# Mutating a minibinder against AmmeMemoRadiSam system protein A

The binder covers a patch of bacterial AmmeMemoRadiSam system protein A where strands, helices and loops meet, mixing hydrophobic side chains with arginines and a lysine.

Target sequence: MLDHADKAALLGLARRTLEAHLAGEGAPGLDRPGPALLEMKGAFVSLHREGALRGCIGQILADRPLCEIVARCAVSAACGDPRFPPVSAGELPLLELEISVLAPLRRIGDIEEIRVGVHGLYLVSGPHRGLLLPQVASEQGWDRRRFLEHTCRKAGAAPTAWREAETEIYVFEAEVFSESGLSRAARS

Starting binder, 85 residues: MSFKEKLKNNPLMDNFPDPRVLDAFLEVGEESEGMSEEEAFEIFERKIKPLVEQGSIVYVAFAGDDTTPEELLKAYFRLFLRLKQ

Computed backbone of the complex, before any changes:
């Protein structure tokens, strides 16, 4: 579990890394990261502008410490997400940063194990692989069947692929926190 | 800066564990030299689409919306074109 200071450090690191990158400077890093920030956990960095997605890149399986994943994914979400133009220095202050830190994925055999609002989904159907974060289903108001269908679509599979015996379905939880959400929590 | 240098310096390329992703982009750049966008896309689709479908994005995932692999392939093509300029 990440405490408030850990979450603030990760969000601060993500923003400072973007500022440095856009200025042509080296990555700032964290001076003394707490032990939770050195854990090998997957993470996503999401950028929103006026409530709309502006970039979102993450690593599902950690090959380095969490703080390093966050820093790299922040730059990729802003400047390397092929769905969007690169973020400029002038645009950066208009962006809301959000981080999703993944708990370990767990394979399930029964779709009734899926808890919308709690779980993200990762689906593998032959060559097709897709992942949706927990907050996506909640924000869209999807029930379980819709969540599965959209995850199949994300994977490039038929909407019914989750019914196939060879399809692997994984659930995971995420700690999701944003700059604005953390500011509100600090005042409570 | 050359296409190869621009591609290697693009931050997204650092996130792919599969070296075939970078190699495929370089091959498309070489094979499509002097071609129209339509002709370049045909080469791009042939070389890049299998890597997208094979889950090369499993490690680097676009999880904030339900962008399909086809939409993602077109987005990668637009990135490719930007880097070739």
């Amino acid at each position: 579990m990440l405490d408030h200071a850990d979450k603030a450090a990760l969000l601060g690191l993500a923003r400072r890394t973007l500022e440095a990158h856009l200025a042509g400077e080296g990555a700032p890093g964290l001076d003394r990261p707490g032990p939770a920030l050195l854990e090998m956990k997957g993470a996503f960095v999401s950028l929103h502008r006026e409530g709309a997605l502006r970039g979102c890149i993450g690593q599902i399986l950690a090959d380095r410490p969490l703080c390093e994943i966050v820093a790299r994914c922040a730059v990729s979400a802003a400047c390397g997400d092929p769905r969007f133009p690169p973020v400029s220095a002038g645009e950066l202050p208009l962006l809301e940063l959000e981080i999703s830190v993944l708990a370990p994925l767990r394979r399930i055999g029964d779709i009734e194990e899926i808890r919308v609002g709690v779980h993200g989904l990762y689906l593998v159907s032959g060559p097709h692989r897709g992942l949706l974060l927990p907050q996506v289903a909640s924000e869209q108001g999807w029930d379980r069947r819709r969540f599965l269908e959209h995850t199949c679509r994300k994977a490039g599979a038929a909407p019914t692929a989750w019914r196939e015996a060879e399809t692997e379905i994984y659930v995971f939880e995420a700690e999701v926190f944003s700059e604005s959400g953390l500011s509100r929590a600090a005042r409570s | 800066m050359s296409f190869k240098e621009k591609l290697k310096n693009n931050p997204l390329m650092d996130n792919f564990p599969d070296p075939r992703v970078l190699d495929a982009f370089l091959e498309v750049g070489e094979e499509s030299e002097g071609m129209s966008e339509e002709e370049a896309f045909e080469i791009f689709e042939r070389k890049i689409k299998p890597l997208v479908e094979q889950g090369s994005i499993v490690y680097v995932a676009f999880a904030g919306d339900d962008t399909t692999p086809e939409e993602l392939l077109k987005a990668y093509f637009r990135l490719f074109l930007r880097l070739k300029q």

Every structure and outcome here is computed, with no measured affinity behind it. Mutations always refer to the binder, and each variant is compared with the working design, the best so far.

## Variant 1

Problem. Should E33Q+Q54E go into the next round? Neither E33, in a loop, nor Q54, in helix 4, steadily touches the target.

Solution. Optional; predicted binding seems unaffected, and the working design stays. Neither replacement makes steady contact, so these charge changes probably go unfelt.

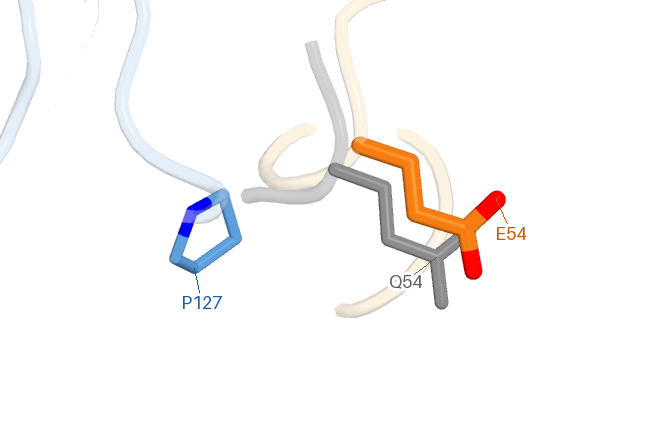
Q54E with target P127; close-ups show old side chains gray, new ones orange and target residues blue. Only one of the repeated predictions is pictured each time, with dashes for its possible hydrogen bonds; the text counts only contacts that most of the models share.

## Variant 2

Problem. Could E53Q+F62Y+A75Y raise affinity? E53 (helix 4) grazes target P127. Loop residue F62 lies against target I57, D81 and P82, and A75 (helix 5) against target P82 and R83.

Solution. No, predicted binding stays about level, and none is kept. Q53 also brushes target R129 and Y62 adds R83, but the larger Y75 finds no new partner.

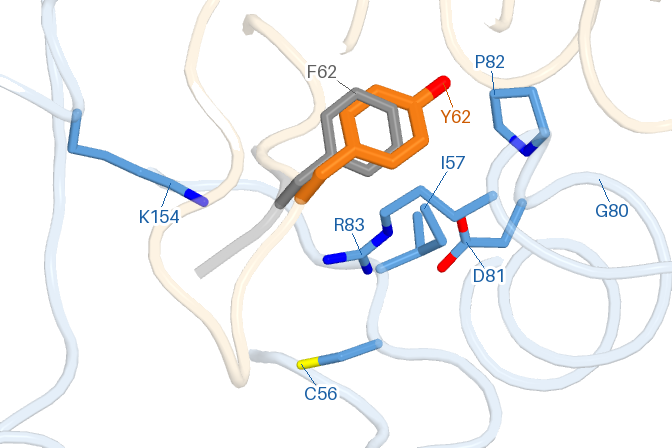
F62Y with target I57, D81, P82, R83 and K154.

## Variant 3

Problem. Say we engineer I57L into a loop position with no steady target contact. Gain, loss or no real change?

Solution. A predicted gain, giving a new working design. L57 only brushes target Y122, while binder N15 loses its hydrogen bond to target S76. The contacts do not explain the improvement.

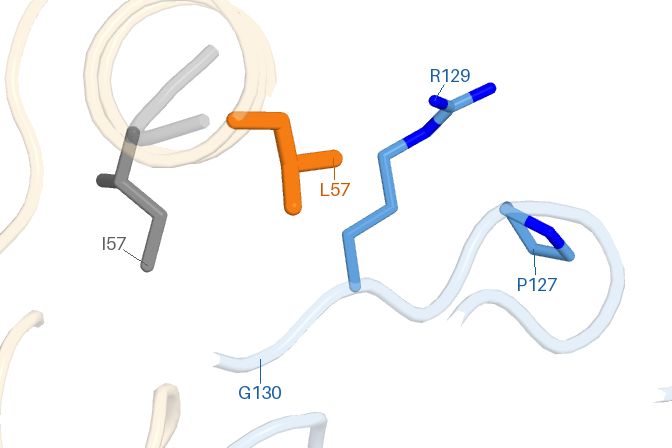
I57L with target P127, R129 and G130.

## Variant 4

Problem. Should the loop mutations A61L+G64Y+T67S go forward? A61 rests on target F44 and I60 and shares a backbone hydrogen bond with G58. G64 grazes target L53, C56 and V136; T67 leans on target R83.

Solution. No; they seem to undermine predicted binding. Y64 fills a pocket including target H48, L53 and L133, but L61 and S67 barely make contact. Binder A63 loses backbone hydrogen bonds to target C56 and R83, suggesting a displaced loop.

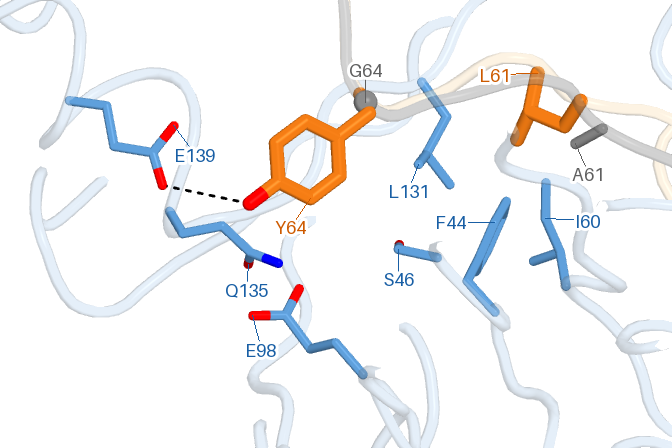
G64Y and A61L with target F44, S46, I60, Q135 and E139.

## Variant 5

Problem. Could Y59W+A61I+P69I strengthen binding? Loop residue Y59 skims target G58, Q59 and D63, and A61 sits on target F44 and I60. P69 (helix 5) meets target K154, A155 and G156.

Solution. No, the set likely weakens binding in the model and is dropped. W59 settles on target Q59 and I61 adds L131, but I69 loses K154. Binder D66 and T68 also lose contacts, so removing the rigid proline may unsettle that stretch.

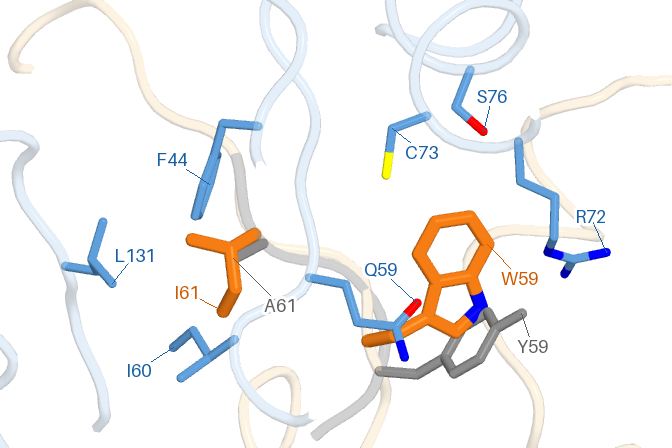
A61I and Y59W with target F44, Q59, I60 and L131.

## Variant 6

Problem. Say we introduce N10D+L57M+Y59R, all in loops. N10 has no steady partner, L57 grazes target Y122, and Y59 skims target G58, Q59 and D63. Gain, loss or neither?

Solution. A predicted loss, so nothing is kept. D10 grazes target C79 and M57 makes no steady contact. R59 forms a salt bridge with target D63 but approaches R64, where repulsion may offset it.

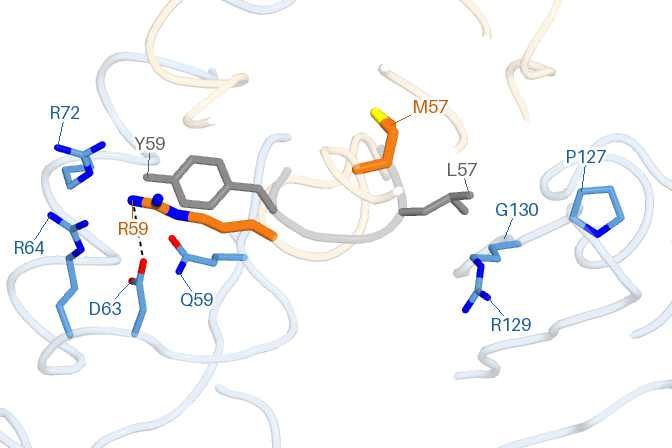
Y59R and L57M with target Q59, D63, R64 and R129.

## Variant 7

Problem. Should G64Y+T67S advance as a pair? In this loop, G64 lightly touches target L53, C56 and V136, and T67 rests on target R83.

Solution. No; predicted binding suffers, so variant 4's loss did not require A61L. Y64 fills the pocket, while S67 trades packing on target R83 for a backbone hydrogen bond to K154. Binder A63 again loses both hydrogen bonds, a plausible cost that either mutation could cause.

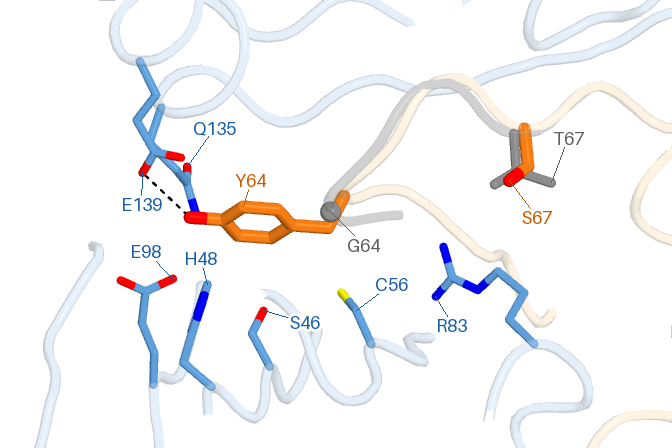
G64Y and T67S with target H48, C56, R83 and E139.

## Variant 8

Problem. Could P50A+G64Y+Y76L boost affinity? P50 (helix 4) has no steady target contact, G64 skims the pocket, and Y76 (helix 5) lies on target P82.

Solution. Yes, predicted binding improves greatly, and this becomes the working design. A50 stays clear, L76 keeps target P82, and the binder shifts position. Y64 contacts target S46, H48, L53, C56, L133, Q135 and V136 and hydrogen-bonds to E139, this time without costing binder A63 its bonds. Keeping T67 or shifting may let the ring fit, but no single mutation can take the credit.

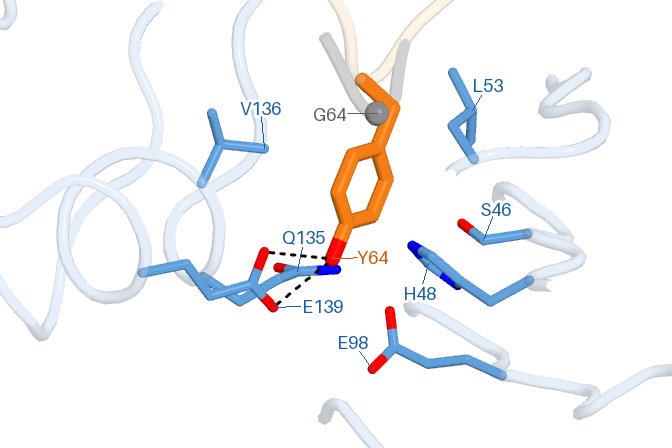
G64Y with target S46, H48, L53, Q135, V136 and E139.

## Variant 9

Problem. Say we add the loop mutations N10Y+A61L. N10 grazes target G80, and A61 now holds only its backbone bond to target G58. Gain, loss or neither?

Solution. A predicted gain, and both join the working design. Y10 lies against target G80 and hydrogen-bonds to the backbone of C79 and G80, while L61 simply keeps its bond. The tyrosine's reach is the likelier cause, though it is not tested alone.

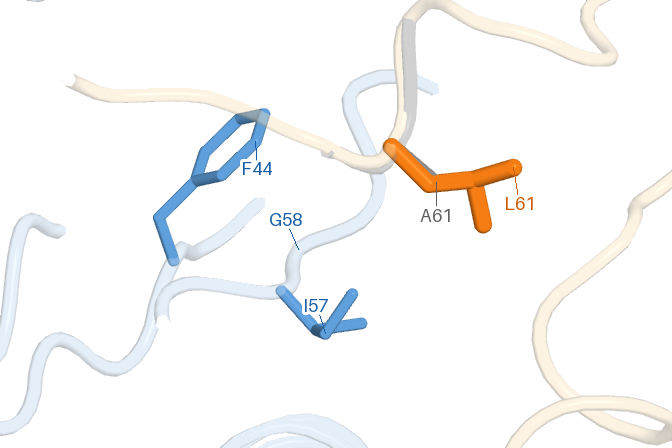
A61L with target F44, I57 and G58.

## Variant 10

Problem. Should D14S go into the next round? D14 (helix 2) lies against target R72 and forms a salt bridge with it.

Solution. No; it seems to weaken predicted binding. S14 still hydrogen-bonds to target R72, but a neutral hydroxyl probably cannot replace the charge pair. Binder A63 also loses its two backbone bonds.

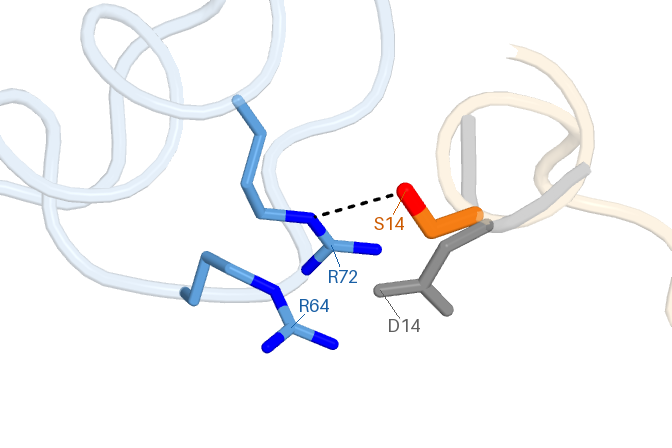
D14S with target R64 and R72.

## Variant 11

Problem. Could Y10S+P11N tighten binding? Loop residue Y10 grips target C79 and G80. P11 (helix 2) rests on target V75, its backbone bonded to S76.

Solution. No, predicted binding falls sharply, and the pair is dropped. S10 grazes target H21 and N11 hydrogen-bonds to it, while binder L12 leaves target I57 and G80. Without the two rings, this segment appears to slip.

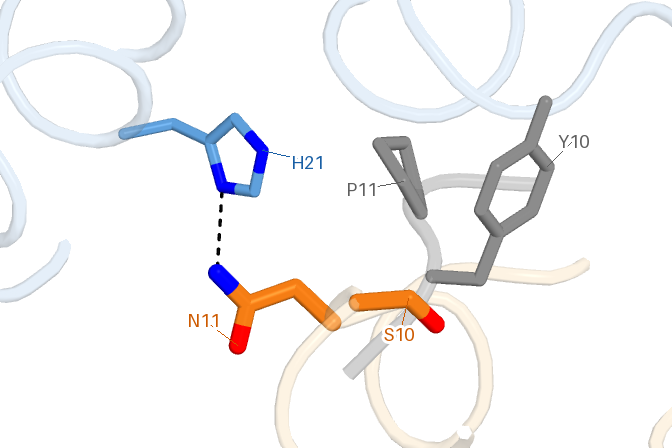
P11N and Y10S with target H21, the old binder overlaid on the new pose.

## Variant 12

Problem. Say we make F62Y alone. Loop residue F62 sits on target I57 and P82, its backbone bonded to K154. Gain, loss or neither?

Solution. A large predicted loss, so F62 stays. Y62 adds target D81 and R83, but binder A63 loses its bonds to C56 and R83. Variant 2 tolerated this mutation among others; the loop may have less room for a hydroxyl in the present pose.

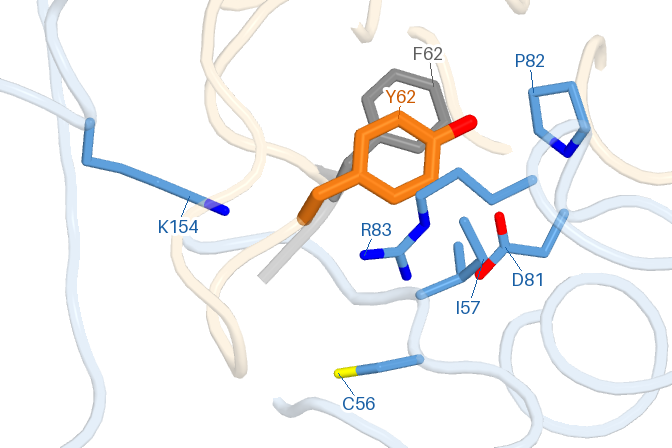
F62Y with target C56, I57, D81, P82, R83 and K154.

## Variant 13

Problem. Should E53F be carried forward? E53 (helix 4) now lies against target P127.

Solution. No; it seems to undermine predicted binding severely. F53 only brushes target P127 and R129, and binder V52 and V60 lose their respective contacts with those residues. Since the similarly sized glutamine passed in variant 2, the ring's bulk may matter more than the lost charge.

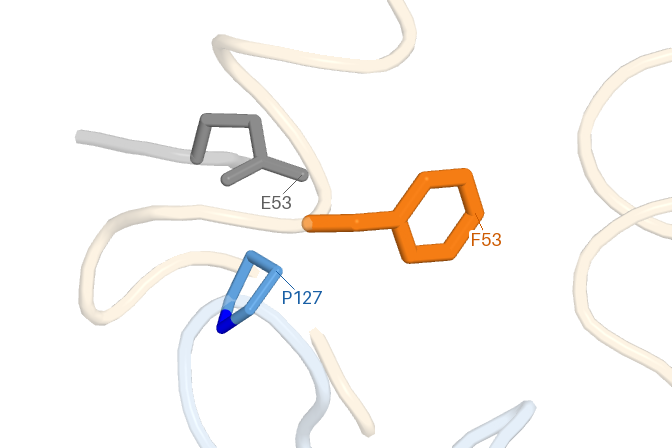
E53F with target P127, the old binder overlaid on the new pose.

## Variant 14

Problem. Could L12F+T67G improve affinity? L12 (helix 2) nestles against target I57 and G80. Loop residue T67 leans on target R83, its backbone bonded to K154.

Solution. No, predicted binding drops steeply, and neither is kept. Both replacements make only glancing contact. Phenylalanine may fit the leucine's niche poorly, and glycine may loosen the loop; their effects cannot be separated.

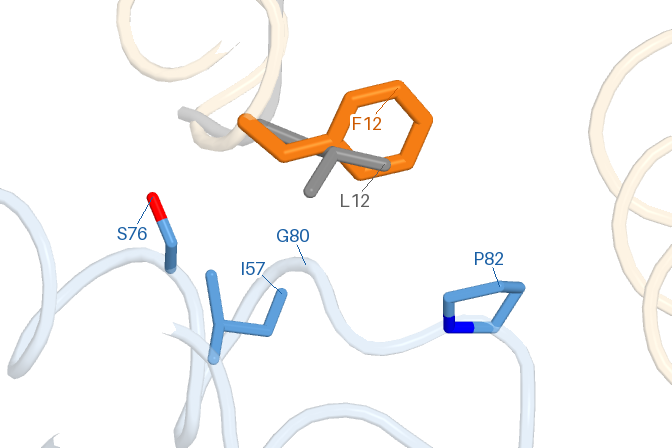
L12F with target I57, S76, G80 and P82.

## Variant 15

Problem. Say we introduce L61Y+D66S+A75E. In the loop, L61 bonds to target G58's backbone and D66 forms a salt bridge with target R153. A75 (helix 5) touches target P82. Gain, loss or neither?

Solution. A large predicted loss, so the working design stands. Y61 adds target Q59, but S66 gives up the salt bridge and E75 puts a charge against the nonpolar P82. Either could contribute.

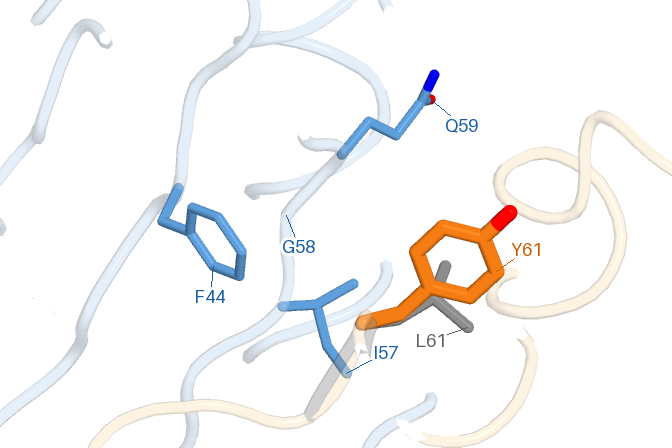
L61Y with target F44, I57, G58 and Q59.

## What the target wants

The best design is variant 9, carrying N10Y+P50A+I57L+A61L+G64Y+Y76L, with a confidently modelled interface and far better predicted binding than the start.

Final binder: MSFKEKLKNYPLMDNFPDPRVLDAFLEVGEESEGMSEEEAFEIFERKIKALVEQGSLVYVLFAYDDTTPEELLKALFRLFLRLKQ

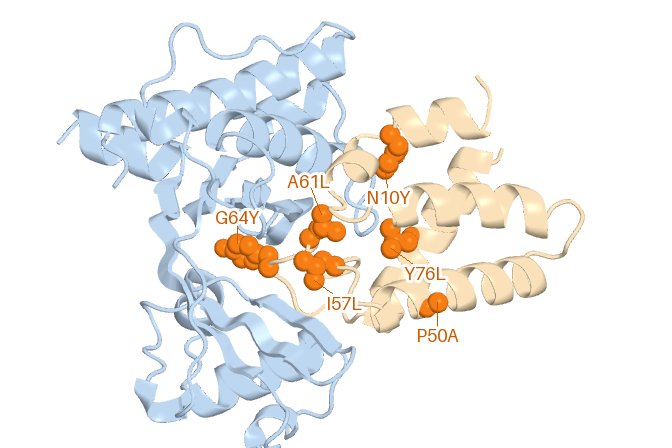
The final complex, target pale blue and binder pale orange, with changed side chains as orange spheres.

The predictions favor a binder loop at 61–67 that keeps its backbone hydrogen bonds to target G58, C56, R83 and K154. It works best with phenylalanine at 62, threonine at 67 and tyrosine at 64, filling the pocket beside target E139, although that tyrosine helps only in the right company.

They also favor acidic binder residues D14, D65 and D66 facing target R72, R83, K154 and R153. Binder Y10, P11 and L12 cover the surface around target V75 and G80, while A75 and L76 give target P82 nonpolar partners.

The models argue against removing salt bridges, shrinking 10 or 67, or placing aromatic rings at 12 or 53, though several of these lessons come from combined mutations. Above all, they disfavor extra side-chain contacts bought at the expense of the loop's backbone bonds.